Engineer: The target is the flagellar biosynthesis regulator FlaF from Rhodobacterales: MPTSTCRHLPLGEKKFNGAKLTIRTRALSAYSSYSAAASTQRGAEYETLGRITRSIRDSTRSGASFSSLAAALHENRRLWTILALDVSNDENPLPLELKKKIFILNSFVQKHTRRVLLHEASVAILLEINVSIMKGLREGR

The starting design is a 73-residue minibinder: EEEEVDEDGYSSSELRLIRSAAASLAEHLSRPALDPEQEFELSLFGMKRKRAGGGDPKEILRRLLDNDDDDDQ

Predicted structure:
């Protein structure tokens, strides 16, 4: 049985309008931006890590309070603690080699964060670690 | 070789270890997923809360970060 070709697009196709995202283009772009990136687990991880990382960076700028830095660092420590606890779960499918590296990173994050809060170190390496992870998460989407 | 220390007092070998660990994890995370099961296997968190429940990963992450005080009691 030949399938009928009832899939032809009507003349409703609109040419792309560069100055204005058309309703068709806006919907497709919005889905690509929001649903693909935000609905995947790695997309959610990327957004969460990015928010925390920006909070740390913003809290080191001139005029920011120490309490804002402490709050941002606390949230980062919590994220890494939760991650380390999660890889201790047998249901976490990461290879054992990577689980060990997460433990190494978490141990360093906890130690370094304490030093930052004691004014003994800068946030730079914490930002570097988080950004490195974010690059992987972004590329995987 | 004599290891130089950075501004925060870490040796080159310590920083190399940390950077290498982060890079290895990032490389794993960068792989494209072909289906939802592979997406889970390539993710940071094994947040498959019992398959019967089917949690939303954004919601799970937000709750973990917002309400950890309850777990500490």
């Amino acid at each position: 049985m030949p399938t009928s070709t009832c899939r032809h697009l009507p003349l409703g196709e609109k040419k792309f309008n560069g100055a204005k995202l058309t309703i068709r283009t806006r919907a497709l772009s919005a889905y690509s931006s929001y649903s693909a990136a935000a609905s995947t687990q790695r997309g959610a991880e990327y957004e969460t890590l990015g928010r925390i990382t920006r909070s740390i960076r913003d809290s080191t700028r001139s005029g920011a309070s120490f309490s804002s830095l402490a709050a941002a660092l606390h949230e980062n420590r919590r994220l890494w603690t939760i991650l380390a606890l999660d890889v201790s779960n047998d249901e976490n499918p990461l290879p054992l080699e990577l689980k060990k590296k997460i433990f190494i990173l978490n141990s360093f994050v906890q130690k370094h964060t304490r030093r930052v809060l004691l004014h003994e170190a800068s946030v730079a390496i914490l930002l570097e670690i988080n950004v490195s992870i974010m690059k992987g998460l972004r590329e995987g989407r | 070789e004599e290891e130089e220390v950075d501004e925060d007092g870490y040796s080159s070998s310590e920083l190399r270890l940390i950077r290498s660990a982060a890079a290895s994890l990032a490389e794993h995370l960068s792989r494209p997923a072909l289906d939802p099961e592979q997406e889970f296997e390539l993710s940071l968190f094994g947040m498959k809360r019992k398959r019967a429940g089917g949690g939303d990963p954004k919601e799970i992450l937000r709750r973990l970060l917002d309400n950890d005080d309850d777990d500490d009691q």

Where does it sit?

Analyst: On a mostly helical site. The binder's first helix lies along target Leu98, Leu105, Phe108 and Ile133, while its middle section and last helix cover target Gln41, Arg42, Glu45 and the stretch from Arg78 to Asp86. All structures and effects here are computational estimates, not measurements. I label target residues as such; the rest are the binder's. The baseline is the best design so far.

Engineer: Asp71, in the tail, has no stable contact. Is binding diminished in the Asp71→Leu variant?

Analyst: No, it is predicted to be undiminished. Leucine finds no partner either, which probably explains why. The baseline stays.

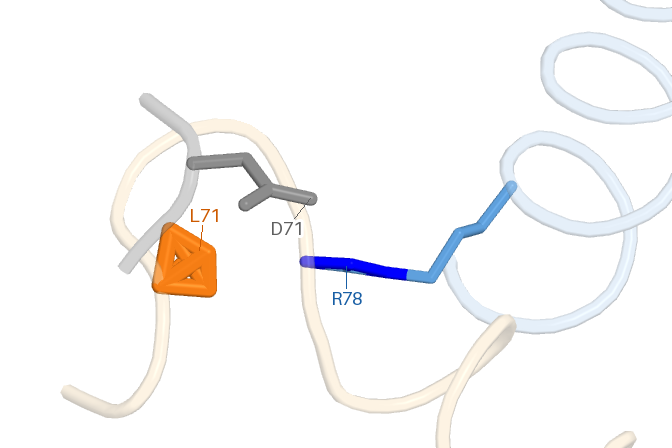
Asp71→Leu near target Arg78, with the old binder overlaid on the new pose, the old side chain gray, the new one orange and target residues blue. In every panel, a dashed line is a polar contact in that particular model; the text goes by what most predictions agree on, which may be fewer bonds.

Engineer: Arg31's backbone hydrogen-bonds to target Arg42, and Leu65 rests against target Arg78 and Leu79. Should I worry about Arg31→Ser + Leu65→Pro?

Analyst: Yes, binding is predicted to worsen. Ser31 only grazes target Arg42, Pro65 loses contact and the pose shifts. Proline may distort the last helix, though neither mutation is isolated.

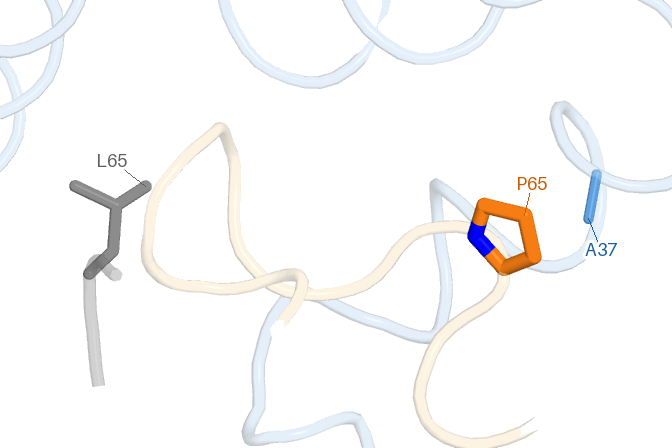
Leu65→Pro near target Ala37, with the old binder overlaid on the new pose.

Engineer: Phe40, in the second helix, touches target Pro93. How does Phe40→Ile compare with the baseline?

Analyst: It probably matches it, so Phe40 stays. Ile40 has no lasting contact, but Met47 reaches target Glu91 and Pro93, perhaps compensating.

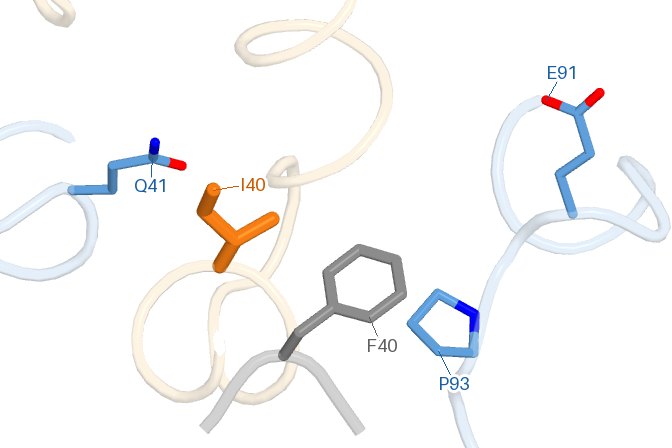
Phe40→Ile with target Gln41, Glu91 and Pro93.

Engineer: In the first helix, Leu17 meets target Ile104 and Ala23 brushes target Ser132. Which way does affinity move with Leu17→Val + Ala23→Pro?

Analyst: Sharply downward, in the prediction. Val17 hardly reaches target Ile104, while Pro23 settles against target Ser132. Proline lacks the backbone hydrogen a helix needs, so helix strain and lost reach could both contribute.

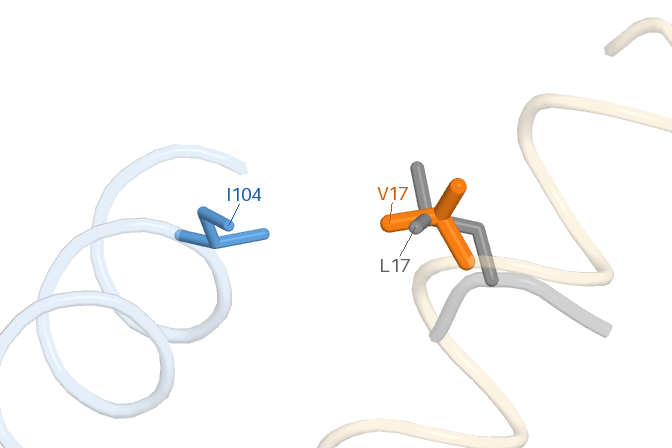
Leu17→Val beside target Ile104.

Engineer: His28 touches target Leu94, Pro95 and Leu98. Phe45, in the central loop, nestles among target Glu45, Leu79, Ile82, Leu83 and Asp86. Predict the effect of His28→Ile + Phe45→Tyr on complex formation.

Analyst: It is predicted to be disfavoured. The pose shifts, Ile28 keeps only target Leu98, and Tyr45 keeps only a backbone hydrogen bond to target Glu45. The largely hydrophobic pocket may reject the added hydroxyl, though either mutation could contribute.

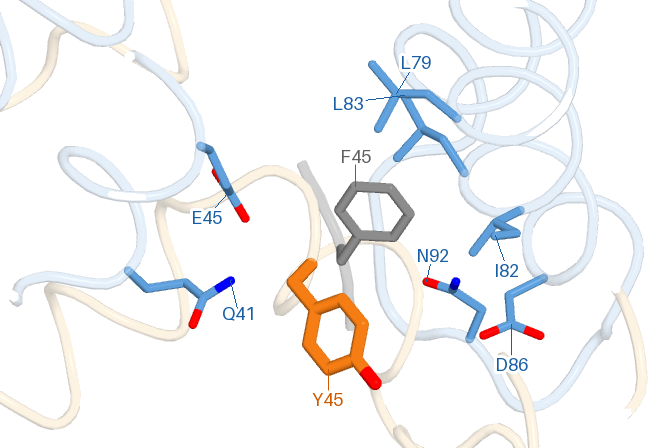
Phe45→Tyr with target Glu45, Leu79, Ile82, Leu83 and Asp86.

Engineer: Ser30 ends the first helix against target Gly136, and loop residue Ser43 touches target Gln41. Is binding diminished with Ser30→Asn + Ser43→Tyr?

Analyst: Yes, predicted binding is greatly diminished. No reliable pose emerges, so contacts cannot explain it. One or both positions may lack room for a larger side chain.

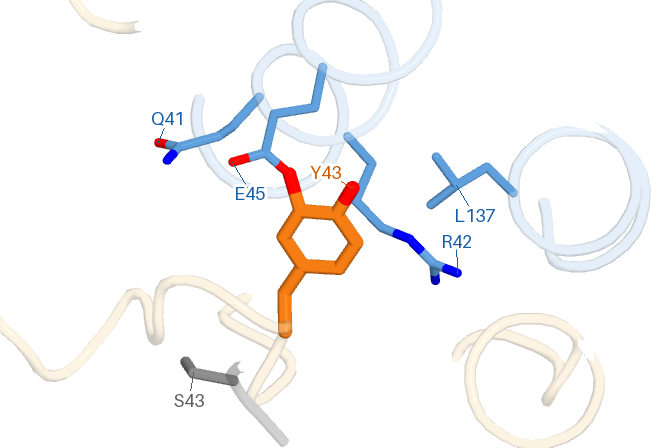
Ser43→Tyr with target Gln41, Arg42, Glu45 and Leu137.

Engineer: Leu29 lies against target Gly136 and Leu137, and Phe40 against target Pro93. I'm worried Leu29→Ala + Phe40→Pro might wreck binding. Should I be?

Analyst: Binding is predicted to worsen, yes. Ala29 keeps its partners and Pro40 skims target Gln41. Despite some new contacts, Leu44 loses target Leu83 and the last helix loses some of its hold. Proline may bend the second helix, or alanine may fill its space poorly.

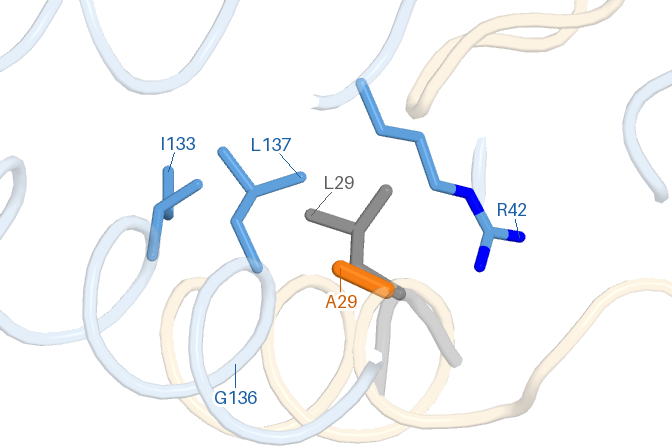
Leu29→Ala with target Arg42, Ile133, Gly136 and Leu137.

Engineer: In the third helix, Gly46's backbone bonds to target Asp86, Met47 touches target Gln41, and Arg49 has no regular partner. Evaluate Gly46→Pro + Met47→Ser + Arg49→Tyr.

Analyst: It probably outperforms the baseline, and all three mutations carry forward. Pro46 meets target Pro93 and Leu94, and Ser47 hydrogen-bonds to the backbone of target Asn92. Tyr49 lies against target Gln41 and Glu45, hydrogen-bonding to the latter. Proline often suits the start of a helix and may steady these polar contacts, but no single mutation can take the credit.

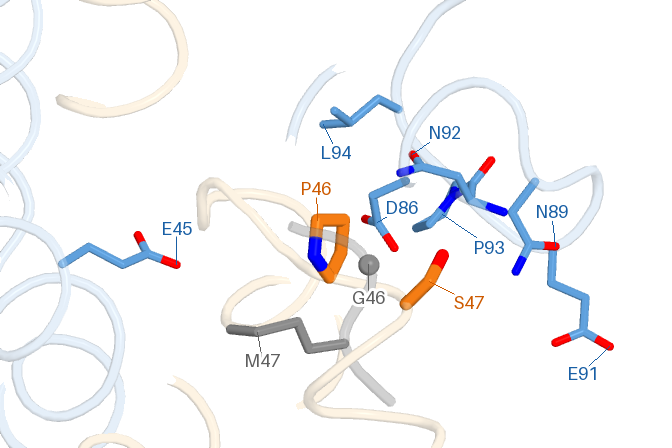
Gly46→Pro + Met47→Ser with target Asp86, Asn92, Pro93 and Leu94.

Engineer: His28 now touches target Leu94 and Leu98, while Leu61, in the last helix, touches target Ala44, Glu45 and Thr48. Where does affinity go with His28→Arg + Leu61→Ile?

Analyst: Upward, by prediction, making this the new baseline. Arg28 adds target Pro95, Ile61 keeps the same partners, and the backbones of Ser47 and Lys48 gain hydrogen bonds to target Asp86. The pair may seat the third helix better, since a carboxylate suits the free backbone amides at a helix's start.

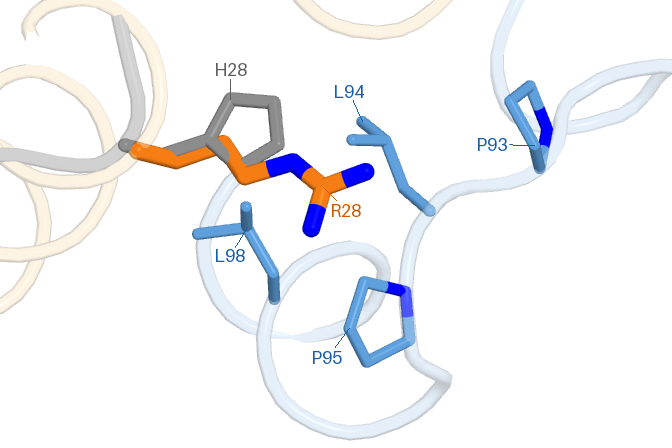
His28→Arg with target Pro93, Leu94, Pro95 and Leu98.

Engineer: Besides touching target Gly136 and Leu137, Leu29 bonds through its backbone to target Arg42. What does Leu29→Val do to complex formation?

Analyst: It is predicted to leave it unaffected. Valine keeps all those contacts and seems an adequate hydrophobic substitute. Leu29 stays.

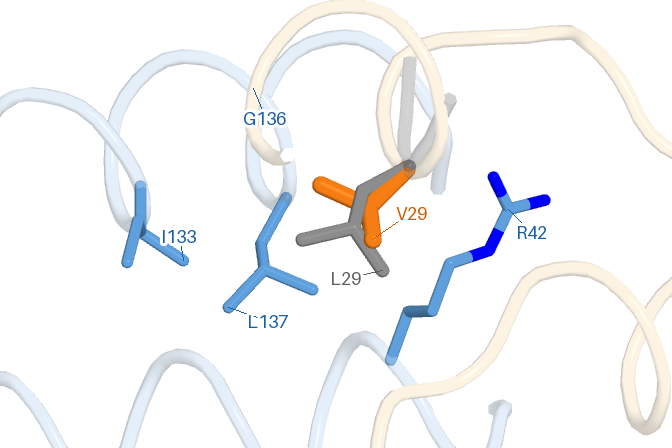
Leu29→Val with target Arg42, Ile133, Gly136 and Leu137.

Engineer: In this baseline, Phe40 rests against target Gln41. Is binding diminished by Phe40→Ile here?

Analyst: No, it is predicted to be enhanced, and Ile40 joins the baseline. It touches the same residue, so the contacts do not explain the gain. The mutation is neutral in the starting design, where Phe40 faces target Pro93, which suggests its value depends on its surroundings.

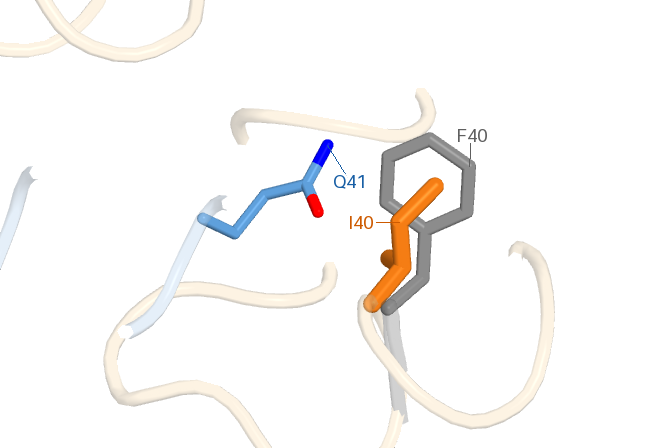
Phe40→Ile beside target Gln41.

Engineer: Arg31's backbone and Leu42 both engage target Arg42, and Lys48's backbone bonds to target Asp86. Should Arg31→Lys + Leu42→Asn + Lys48→Leu worry me?

Analyst: No, it seems to leave predicted binding alone, and the baseline stays. Asn42 only brushes target Arg42, but both backbone bonds survive, presumably because they need no particular side chain.

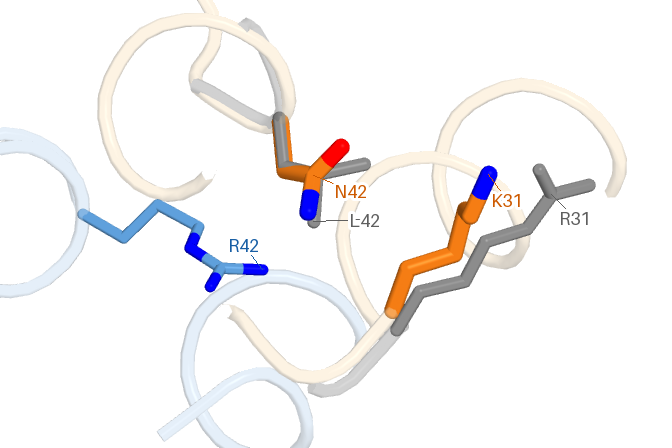
Arg31→Lys + Leu42→Asn around target Arg42.

Engineer: Arg19, in the first helix, forms a salt bridge with target Glu128. Evaluate Arg19→Ile against the baseline.

Analyst: It probably matches it and is not kept. Ile19 still touches target Glu128 without the charge pairing. The bridge may be worth little, as is common where water competes for the charges.

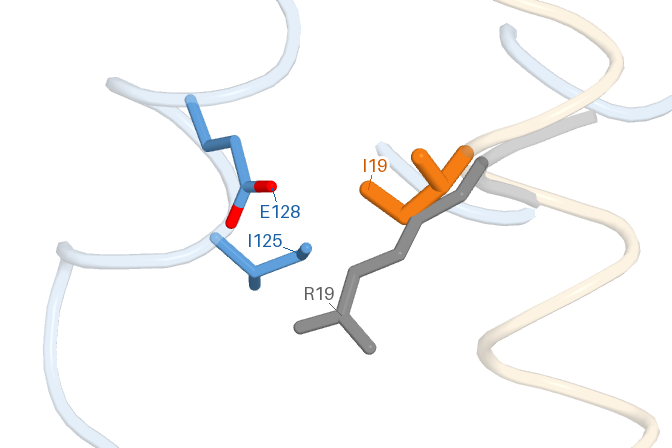
Arg19→Ile with target Ile125 and Glu128.

Engineer: Leu29 still meets target Arg42, Gly136 and Leu137, while tail residues Asp68 and Asp72 have no stable partners here. Which way does affinity move with Leu29→Val + Asp68→Ala + Asp72→Leu?

Analyst: Computed affinity moves steeply downward. Val29 keeps its contacts and the tail stays free, but Ile40, Leu44 and Phe45 lose target Gln41, Leu83 and Asp86, respectively. Valine alone is neutral, so suspicion falls on the tail mutations or the combination. Removing negative charge may matter indirectly.

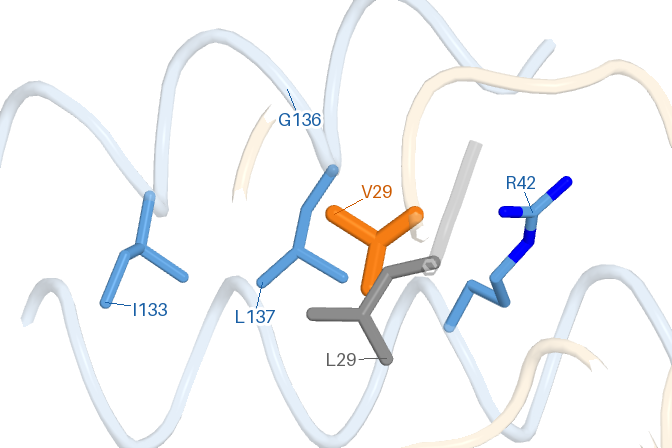
Leu29→Val amid target Arg42, Ile133, Gly136 and Leu137.

Engineer: Starting from those same Leu29 contacts, predict how Leu29→Ile affects complex formation.

Analyst: It is predicted to be disfavoured. The local contacts persist, but among other rearrangements Glu39 and Ile40 lose target Gln41, and Phe45 loses target Asp86. Branching near the backbone cannot be the whole reason, since valine shares it. Isoleucine's particular shape may nudge its neighbours.

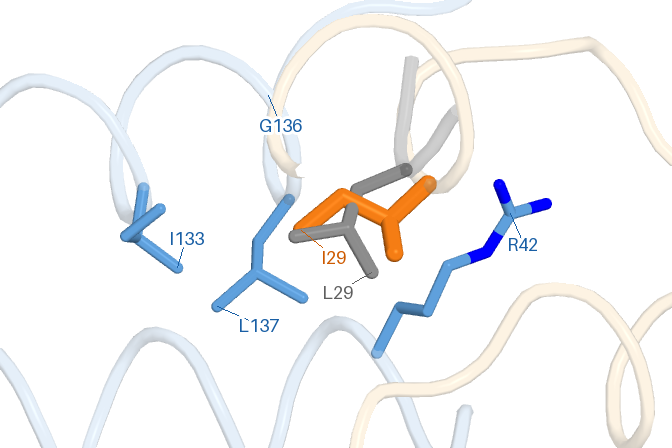
Leu29→Ile with target Arg42, Ile133, Gly136 and Leu137.

Engineer: Phe45 occupies the pocket lined by target Leu79, Ile82 and Leu83. Is binding diminished by Phe45→Tyr alone?

Analyst: Yes, modelled binding is greatly diminished. Tyr45 holds no lasting contact, the pose shifts, and Glu39 loses its bond to the backbone of target Arg42. The only chemical difference is a hydroxyl, which probably lacks room or a hydrogen-bond partner in the pocket. That also fits the earlier variant containing this mutation.

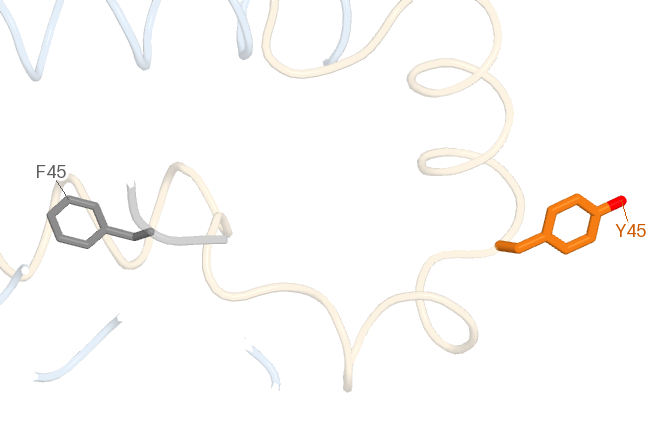
Phe45→Tyr, with the old binder overlaid on the new pose and no target residue near enough to draw.

Engineer: Glu14, in the first helix, forms a salt bridge with target Lys111. Leu64, in the last, touches target Ile82 and bonds through its backbone to target Arg78. Should I worry about Glu14→Phe + Leu64→Ala?

Analyst: Yes, binding is predicted to worsen greatly. Phe14 meets target Phe108 instead, and Ala64 keeps only target Ile82. The pose shifts, and Leu29 and Arg31 lose their bonds to target Arg42. Lost charge pairing, lost hydrophobic bulk or both could be responsible.

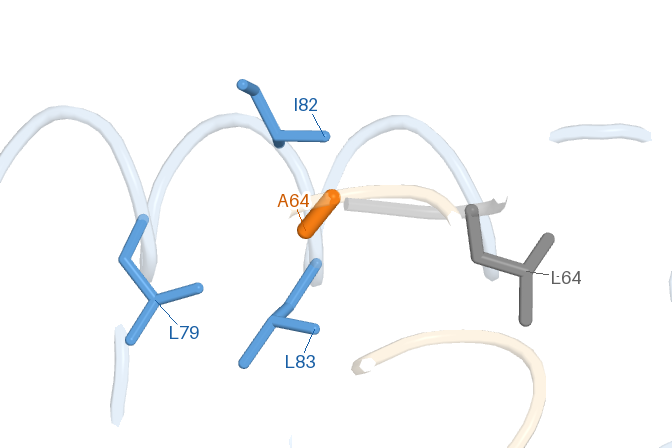
Leu64→Ala near target Leu79, Ile82 and Leu83, with the old binder overlaid on the new pose.

Engineer: Leu42, in the second helix, leans on target Arg42. How does Leu42→Asn alone compare with the baseline?

Analyst: It probably matches it, so Leu42 stays. Asparagine also rests against that arginine, suggesting the position need not be hydrophobic.

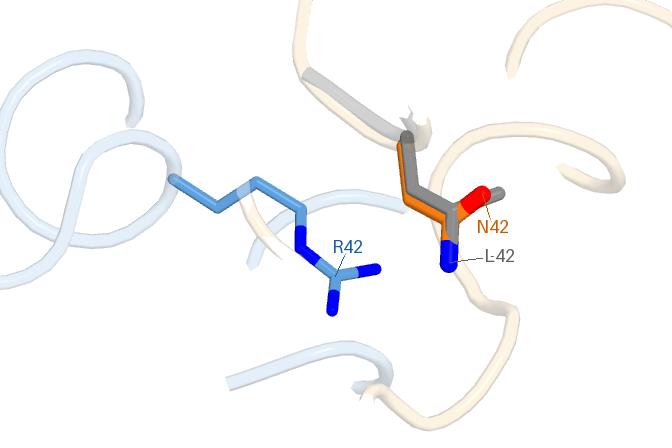
Leu42→Asn beside target Arg42.

Engineer: Ser24 hydrogen-bonds to target Lys101, Arg28 touches target Leu94 and Leu98, and Lys50, in the third helix, grazes target Glu91. Where does affinity go with Ser24→Ala + Arg28→His + Lys50→Arg?

Analyst: It is expected to stay put, and the baseline stands. Ala24 keeps contact without the hydrogen bond, His28 keeps both leucines, and Arg50 skims target Glu91 and Pro93. Some bonds to target Asp86 disappear too. Retained packing may be enough, and arginine does not appear essential at position 28.

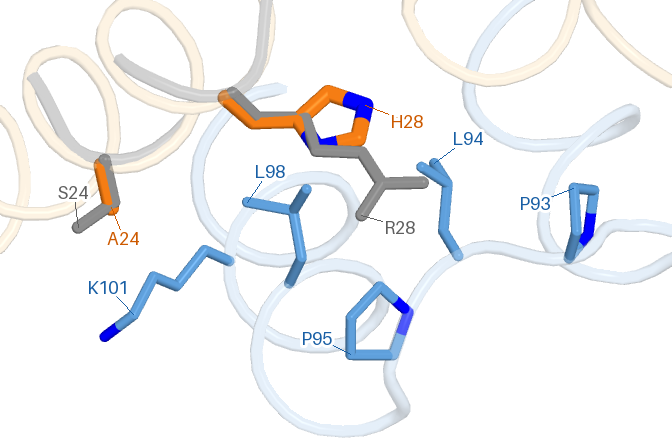
Ser24→Ala + Arg28→His with target Leu94, Pro95, Leu98 and Lys101.

Engineer: Which design is best overall?

Analyst: The one carrying His28→Arg + Phe40→Ile + Gly46→Pro + Met47→Ser + Arg49→Tyr + Leu61→Ile. It is predicted to bind far better than the start, with a confidently modelled interface: EEEEVDEDGYSSSELRLIRSAAASLAERLSRPALDPEQEIELSLFPSKYKRAGGGDPKEIIRRLLDNDDDDDQ

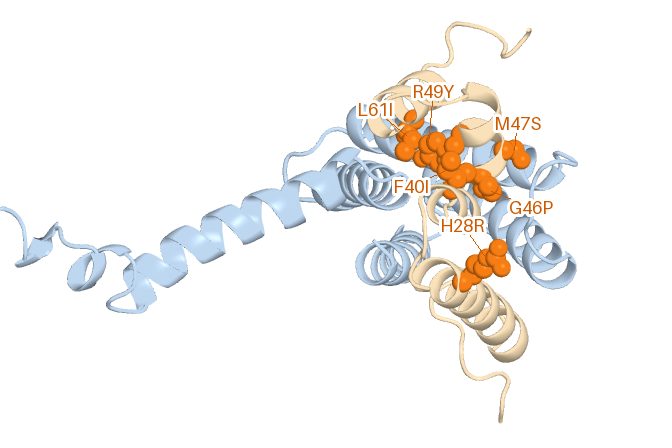
The whole final complex, with the target pale blue, the binder pale orange and side chains that differ from the start as orange spheres.

Engineer: What does this target want from a binder?

Analyst: The predictions most clearly favour Phe45, an aromatic ring with no hydroxyl, against target Leu79, Ile82 and Leu83, with hydrophobic Leu44 and Leu64 nearby. They favour Pro46, Ser47 and Tyr49 as a group, offering a rigid helix start and hydrogen bonds to target Asp86, Asn92 and Glu45. Arg28 and Ile61 help as a pair, and Ile40 helps in that setting. The first helix presents a hydrophobic face through Leu17, Ile18, Leu25 and Leu29, with leucine or valine preferred over isoleucine at 29.

Positions 19, 24, 31, 42 and 48 seem tolerant of the substitutions tried. The predictions argue against tyrosine at 45. Less certainly, because these mutations come in combinations, they also argue against proline at 23, 40 or 65, enlarging Ser30 and Ser43, replacing Glu14 while shrinking Leu64, and removing the tail charges at 68 and 72.